# Designing a minibinder against flagellar FliJ

The target is the flagellar FliJ protein.

Target sequence: MNRLILERIMPIAEHEKEDAALEVRGFKARLETEMEKLYDLLLMYESLIKHQDEQSGNIDLLMSQYREKTREQVKRQIETQQLVVQQACNRYHASQERLLGKVVEEKKYVTLHEKVSMQEMTVAKLTEQQMMDELAVIHHGKGK

Starting binder sequence: MSEDEEWLLEQKQDLKVLRVFLAASEAFDSGDPDEAVATFPEFREAMREFNEYIARFRRRRRRR

Folding the sequences together gives this model.
């Protein structure tokens, strides 16, 4: 009786697990996108440092001021993007925890279903043996 | 090494750590939740370390 209820619940738990798995993939893709943006900004900053070093001996004051300001603007963009990456990472981790909760829930029902099924089989075997014993007594004792 | 170069190396190191974390989390990409459960304690620890590292990095940036 409880086995049939579990067999109706298990597909629902499996569906919820699959939905959580899709959520994890979505948050991971978002995190990867934000990491790519951060990587591109780091390359830009590195280029600005390298270019400035190559020109340090011949650059006039006004050009030096523009390059320094540009470098500082990119540095601030990097700092902002790091916070965006951190938020995306935290969201991804939270989705992993939600998935693991659904996996544990589904496994609980699978384990319980196995236990109930084994108990039903044991009871069925005992009932069959009792019926066989009763039939033997009837034939032996009441045949006349 | 200049202050700008040192700061850049720190940012590159942060990104490298995160890439390693993502590679370690590929079990969740495979769609095999049983494998994910088996590796979950390692993911929790890595996530805690990453968040603690970022918090220390933000404090250092504010001081400077």
């Amino acid at each position: 009786m409880n086995r049939l209820i579990l067999e109706r619940i298990m597909p629902i738990a499996e569906h919820e697990k699959e939905d959580a798995a899709l959520e994890v993939r979505g948050f991971k893709a978002r995190l990867e996108t934000e990491m790519e943006k951060l990587y591109d900004l780091l390359l830009m900053y590195e280029s600005l440092i390298k270019h400035q070093d190559e020109q340090s001996g011949n650059i006039d004051l006004l050009m030096s001021q523009y390059r320094e300001k540009t470098r500082e603007q990119v540095k601030r963009q990097i700092e902002t993007q790091q916070l965006v990456v951190q938020q995306a990472c935290n969201r991804y981790h939270a989705s992993q925890e939600r998935l693991l909760g659904k996996v544990v829930e589904e496994k609980k029902y699978v384990t319980l279903h196995e236990k109930v099924s084994m108990q039903e089989m044991t009871v069925a075997k005992l009932t069959e043996q009792q019926m066989m014993d009763e039939l033997a007594v009837i034939h032996h004792g009441k045949g006349k | 090494m200049s202050e700008d170069e040192e700061w850049l190396l720190e940012q590159k190191q942060d990104l490298k750590v995160l890439r390693v974390f993502l590679a370690a989390s590929e079990a969740f990409d495979s769609g095999d939740p049983d494998e994910a459960v088996a590796t979950f304690p390692e993911f929790r620890e890595a996530m805690r370390e990453f968040n603690e590292y970022i918090a220390r990095f933000r404090r250092r940036r504010r001081r400077r």

Every structure and binding effect described here is predicted by computation, not measured in a laboratory.

## 1. R19Y+F43R+M47Y

Q: In the starting binder, R19 on helix 1 lies against the target's M35 and Y39. On helix 3, F43 grazes target H93 and Q96, while M47 rests on H93. What does R19Y+F43R+M47Y do?

A: The variant is expected to be a stronger binder and becomes the incumbent, the design to build on. Y19 keeps target M35, R43 and Y47 hydrogen-bond to H93, and R43 forms a salt bridge with E97. Polar side chains probably suit this polar patch, though no single replacement can take the credit.

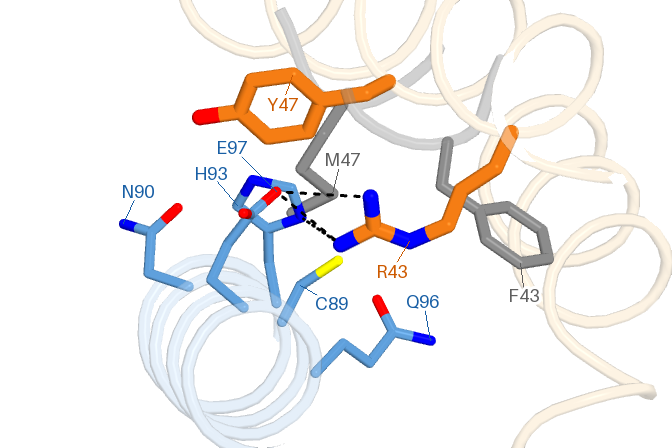
M47Y and F43R, with old side chains gray and new ones orange, beside target N90, H93, Q96 and E97 in blue. In every panel, a dashed line is a polar contact in that particular model; some don't hold up in repeat predictions, and the text doesn't count them.

## 2. E5R

Q: Binder E5, early in helix 1, sits near the target's D53, another negative charge. What follows from reversing its charge with E5R?

A: The predicted effect is neutral, so the incumbent stays. R5 pairs with target D53 and touches I49, but some helix 3 contacts disappear, possibly offsetting the better charge match.

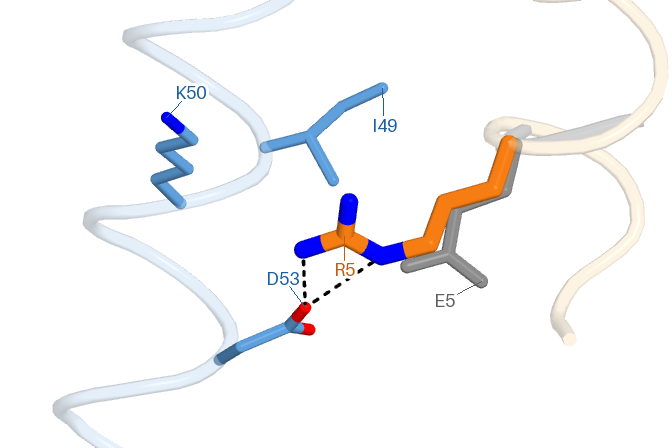
E5R near target I49, K50 and D53.

## 3. D4M+K12R+I54T

Q: Binder D4 hydrogen-bonds to target Y45, touches I49 and forms a salt bridge with R71. Binder K12 pairs with target E46, and I54 on helix 3 meets target Q86. How does D4M+K12R+I54T fare?

A: The modelled interaction hardly changes, and the variant is set aside. M4 lies against target I49 and R71 without the polar bonds, R12 keeps the E46 bridge, and T54 still meets Q86. The new residues seem to cover much the same ground.

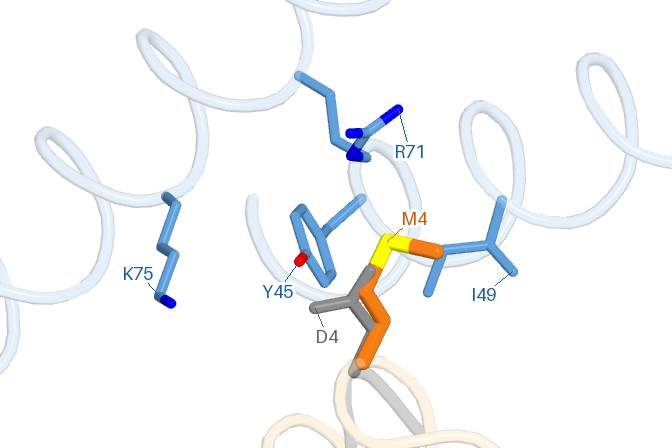
D4M among target Y45, I49, R71 and K75.

## 4. P33L

Q: P33, on the binder's helix 2, only brushes the target's K17 and V103. Does P33L make a difference?

A: Predicted binding stays about level, and the incumbent remains. Leucine makes fuller contact with both target residues, which suggests that extra packing at this end of the interface is worth little.

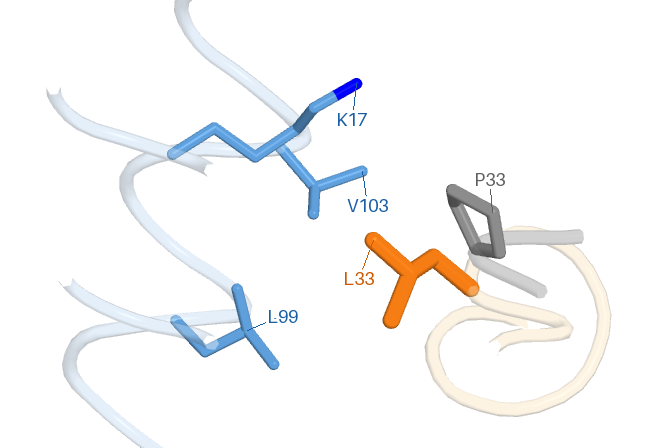
P33L beside target K17, L99 and V103.

## 5. K12A+F57K

Q: Binder K12 forms a salt bridge with target E46, while F57 on helix 3 covers the target's Q82, L83 and Q86. What happens with K12A+F57K?

A: The predicted effect is negative, and both replacements are dropped. A12 merely skims target L42, and K57 exchanges the ring's broad contact for a hydrogen bond to Q82. The lost bridge, the lost aromatic surface or both could be responsible.

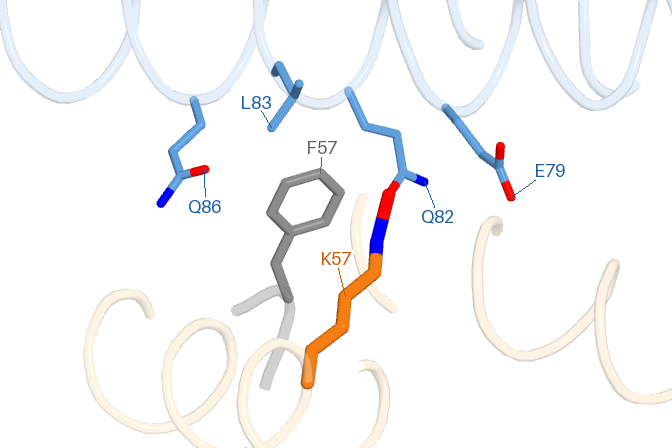
F57K with target E79, Q82, L83 and Q86.

## 6. D14H+F50Y

Q: Binder D14, on helix 1, has no lasting contact with the target, and F50 on helix 3 leans on target C89 and N90. Where does D14H+F50Y lead?

A: The modelled interaction gets stronger, making this the incumbent. H14 touches and hydrogen-bonds to target Q82, while Y50 lies against Q86 and C89. Engaging an idle position plausibly helps, but the tyrosine's share cannot be separated out.

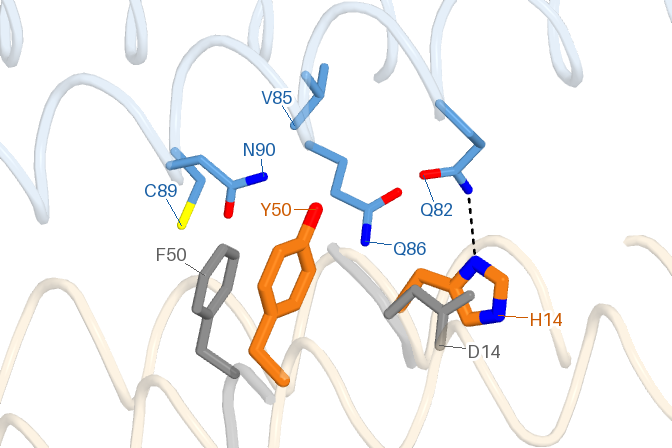
F50Y and D14H facing target Q82, Q86, C89 and N90.

## 7. Y47A

Q: Binder Y47 now spans the target's C89, N90 and H93, with a hydrogen bond to N90. What is the effect of Y47A?

A: This variant is expected to be a weaker binder, so tyrosine stays. Alanine reaches only target H93, and the binder's R43 loses its hold on H93, Q96 and E97. The ring apparently both covers the target and supports the neighbouring arginine.

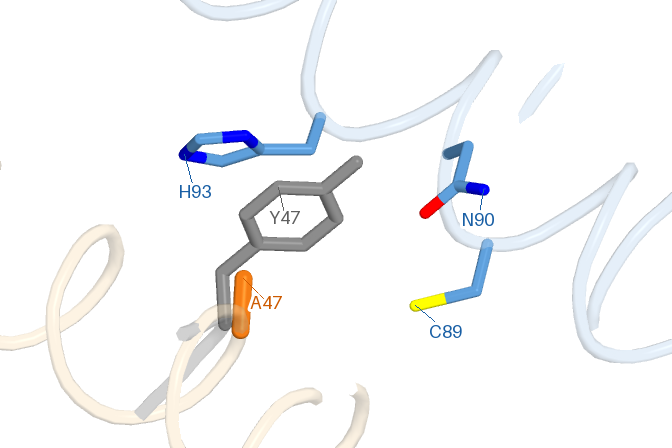
Y47A opposite target C89, N90 and H93.

## 8. D4M

Q: Binder D4 still bonds to target Y45 and R71 and touches I49. What does D4M do on its own?

A: The predicted effect is negligible, and D4 is retained. Methionine rests against target I49 and R71, with no contact changes elsewhere. Its nonpolar packing may compensate for the lost polar bonds, which often bring little net gain when exposed to water.

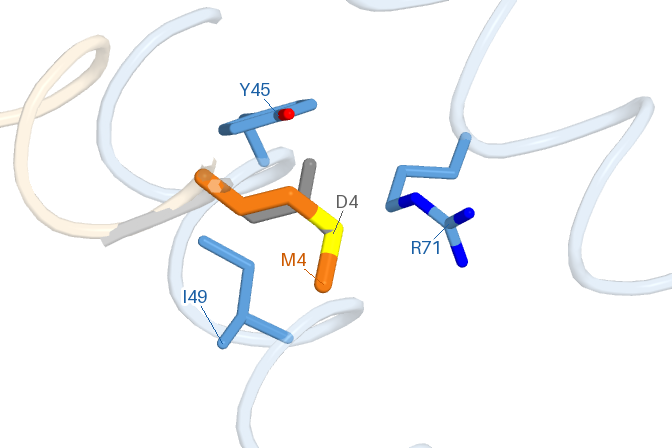
D4M alongside target Y45, I49 and R71.

## 9. L18K+D29E

Q: In the binder's helix 1, L18 sits against target M35 and C89, while D29 pairs with target K28 and hydrogen-bonds to Y92. How does L18K+D29E compare?

A: The modelled interaction gets weaker, and the incumbent holds. K18 contacts target M35 and V85 and hydrogen-bonds to Q86, but leaves C89. E29 keeps the K28 bridge without the Y92 bond. Placing a charge in nonpolar surroundings may be costly, although binder R43 also loses its bonds to target H93 and E97.

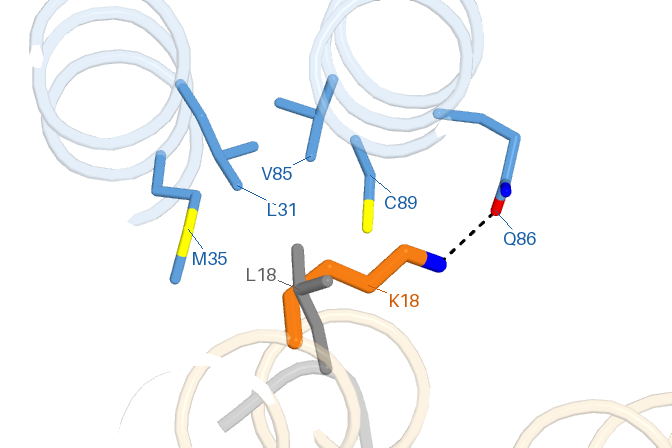
L18K amid target M35, V85, Q86 and C89.

## 10. L18Y+Y47N

Q: Binder L18 contacts target M35 and C89, and binder Y47 covers C89, N90 and H93. What comes of L18Y+Y47N?

A: A weaker binder is expected, so neither replacement is kept. Y18 adds target V85 and Q86, but N47 makes no stable contact and binder H14 parts from target Q82. Given Y47A, removing that ring could suffice to explain the result, though the bulkier Y18 may also disturb its neighbours.

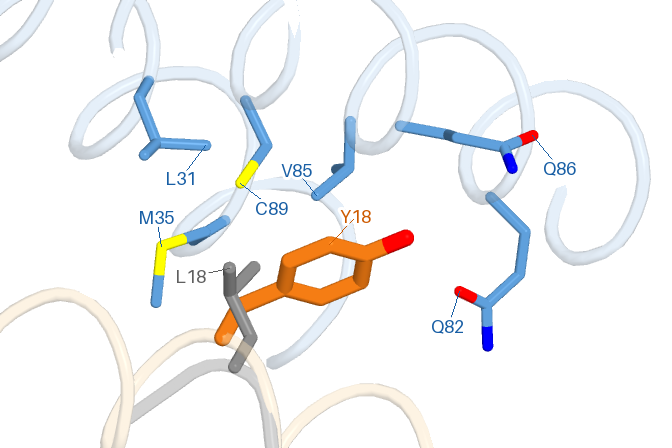
L18Y with target M35, Q82, V85, Q86 and C89.

## 11. W7I+L8W

Q: On binder helix 1, W7 meets target Y45, K75, I78 and E79, and L8 meets target L42, Y45, E46 and I49. What if W7I+L8W shifts the tryptophan along?

A: The modelled interaction is about as strong as before, leaving the incumbent in place. I7 retains target Y45 and K75, while W8 covers L42, Y45 and E46 and hydrogen-bonds to the L42 backbone. Binder E3 gains a salt bridge to target K75 as binder K12 loses its own to E46. Gains and losses appear to cancel.

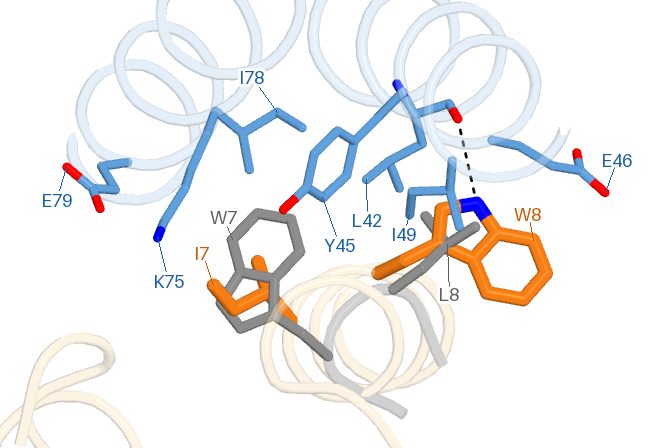
L8W and W7I against target L42, Y45, E46, K75 and I78.

## 12. L18I+F21W

Q: Binder L18 touches target M35 and C89. A turn along the helix, F21 lies across the target's C89, Y92, H93 and Q96. Which way does L18I+F21W go?

A: The predicted effect is negative, and the variant is discarded. I18 keeps leucine's partners, but W21 loses target Q96, and binder Y47 no longer lies snugly on C89 and N90. Both replacements remain hydrophobic, so shape is the likelier problem, at either position.

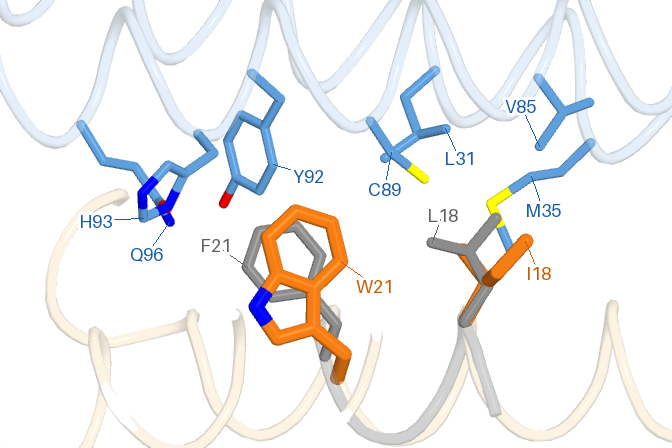
F21W and L18I near target M35, C89, Y92, H93 and Q96.

## 13. D29Y+N51L

Q: Binder D29 bonds to target K28 and Y92, and N51 on helix 3 hydrogen-bonds to target Q86. What does D29Y+N51L bring?

A: The variant is expected to be a weaker binder and is not adopted. Y29 rests on target V24 instead, and L51 makes only glancing contact with N90. Giving up polar bonds at both sites is a plausible cause, together with binder R43 losing its bonds to target H93 and E97.

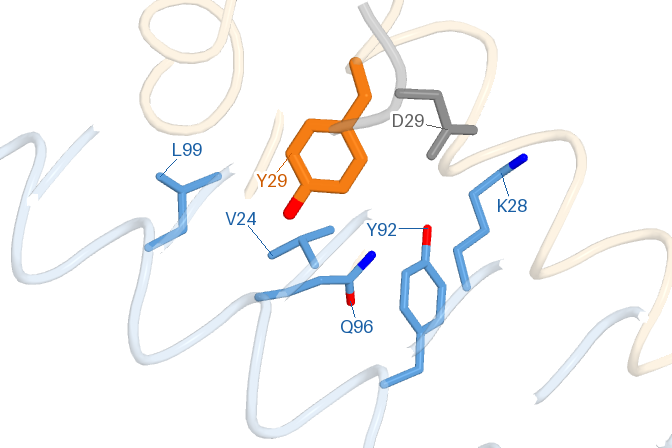
D29Y beside target V24, K28 and Y92.

## 14. L22F

Q: L22, on binder helix 1, nestles against the target's M35 and Y92. How does the interface respond to L22F?

A: The modelled interaction gets weaker, so leucine stays. The ring reaches target K28, L31, E32 and M35 but leaves Y92, and binder R43 loses its bonds to H93, Q96 and E97. The added bulk may shift how the binder sits, at a cost beyond the replaced residue.

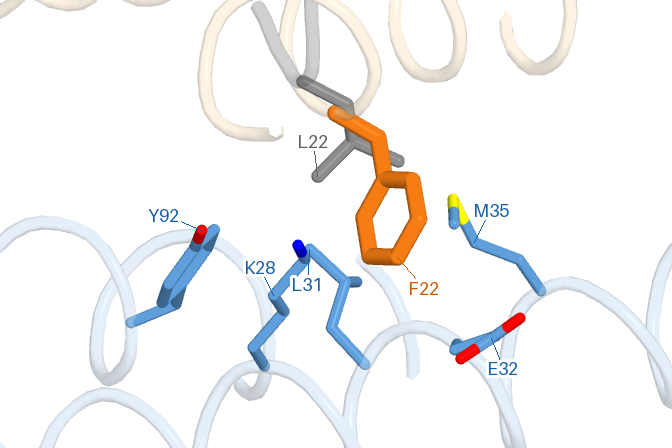
L22F among target K28, L31, E32, M35 and Y92.

## 15. H14M

Q: Binder H14 both touches and hydrogen-bonds to the target's Q82. What results from H14M?

A: The predicted effect is positive, and this variant becomes the incumbent. M14 lies against target Q82 without the hydrogen bond, and binder F28 gains contact with target V24. A flexible nonpolar side chain may fit better here and cost less to remove from water than histidine.

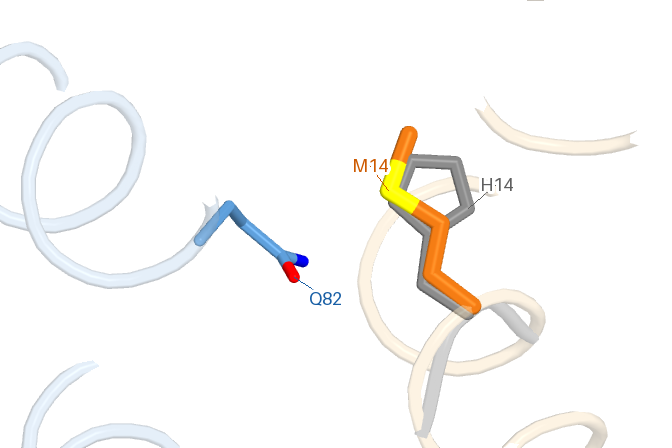
H14M next to target Q82.

## 16. D4Q+D29Y+R44K

Q: The binder's D4, D29 and R44 (on helix 3) form salt bridges with target R71, K28 and E97 respectively, and D4 also contacts Y45 and I49. What is the verdict on D4Q+D29Y+R44K?

A: A weaker binder is expected, and the incumbent stands. Q4 only rests on target R71, K44 brushes H93, and Y29 meets V24 and K28 and hydrogen-bonds to Y92. The lost bridges may explain it. Since D4M is tolerated, suspicion falls more on positions 29 and 44.

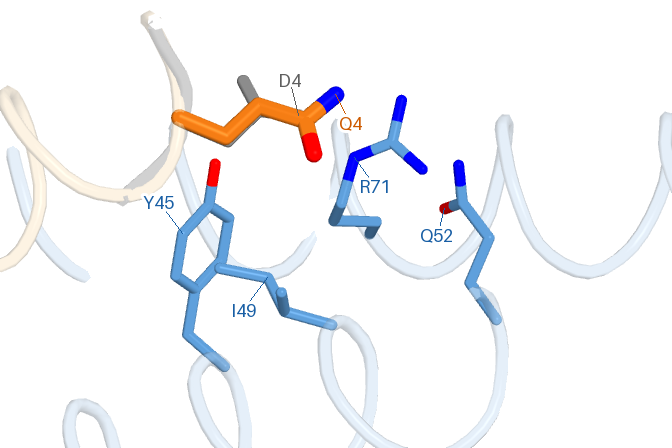
D4Q near target Y45, I49, Q52 and R71.

## 17. L8A+Y19R+Y50A

Q: Binder L8 fits against target L42, Y45, E46 and I49, binder Y19 against M35, and binder Y50 against Q86 and C89. How does L8A+Y19R+Y50A turn out?

A: The modelled interaction gets much weaker, and the variant is rejected. A8 keeps only target Y45, R19 scarcely reaches M35, and A50 has no consistent partner. Binder Q11 and N51 also lose hydrogen bonds to target Q82 and Q86. Stripping large side chains from helices 1 and 3 together probably leaves gaps, though the individual costs are unknown.

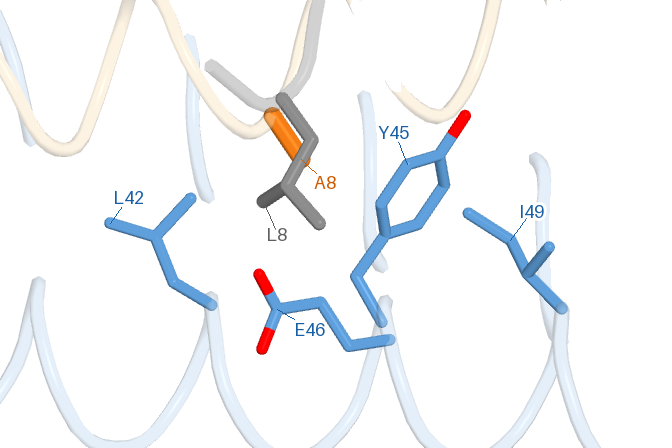
L8A facing target L42, Y45, E46 and I49.

## What FliJ wants from a binder

The best design overall is variant 15, which carries D14M+R19Y+F43R+M47Y+F50Y relative to the start. It is expected to be a much stronger binder than the starting design, and its interface is modelled with confidence.

Final binder sequence: MSEDEEWLLEQKQMLKVLYVFLAASEAFDSGDPDEAVATFPERREAYREYNEYIARFRRRRRRR

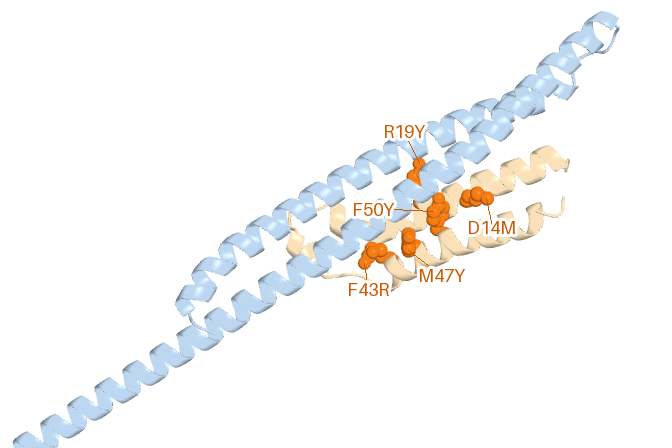
The whole final complex, with the target pale blue, the binder pale orange and side chains that differ from the start as orange spheres.

Along binder helix 1, the predictions favor a closely fitted hydrophobic face: W7 and L8 around target Y45, then L15, L18 and L22 around target M35, and F21 against target C89 and Y92. Single replacements support methionine over histidine at 14 and leucine over phenylalanine at 22. Every variant that alters L18 or D29 is predicted to bind more weakly, so leucine and aspartate are the safer choices, though neither position is tested alone.

On helix 3, they favor large side chains with polar ends. Binder Y47, across target C89, N90 and H93, has the most direct support. The case for binder Y50 near target Q86, and for R43 and R44 opposite target E97, rests on combined replacements.

The predictions argue against shrinking Y47, enlarging L22, or cutting L8 and Y50 back to alanine together. They are largely indifferent to D4M, E5R and P33L at the ends of the interface, where a new contact does not by itself bring stronger predicted binding.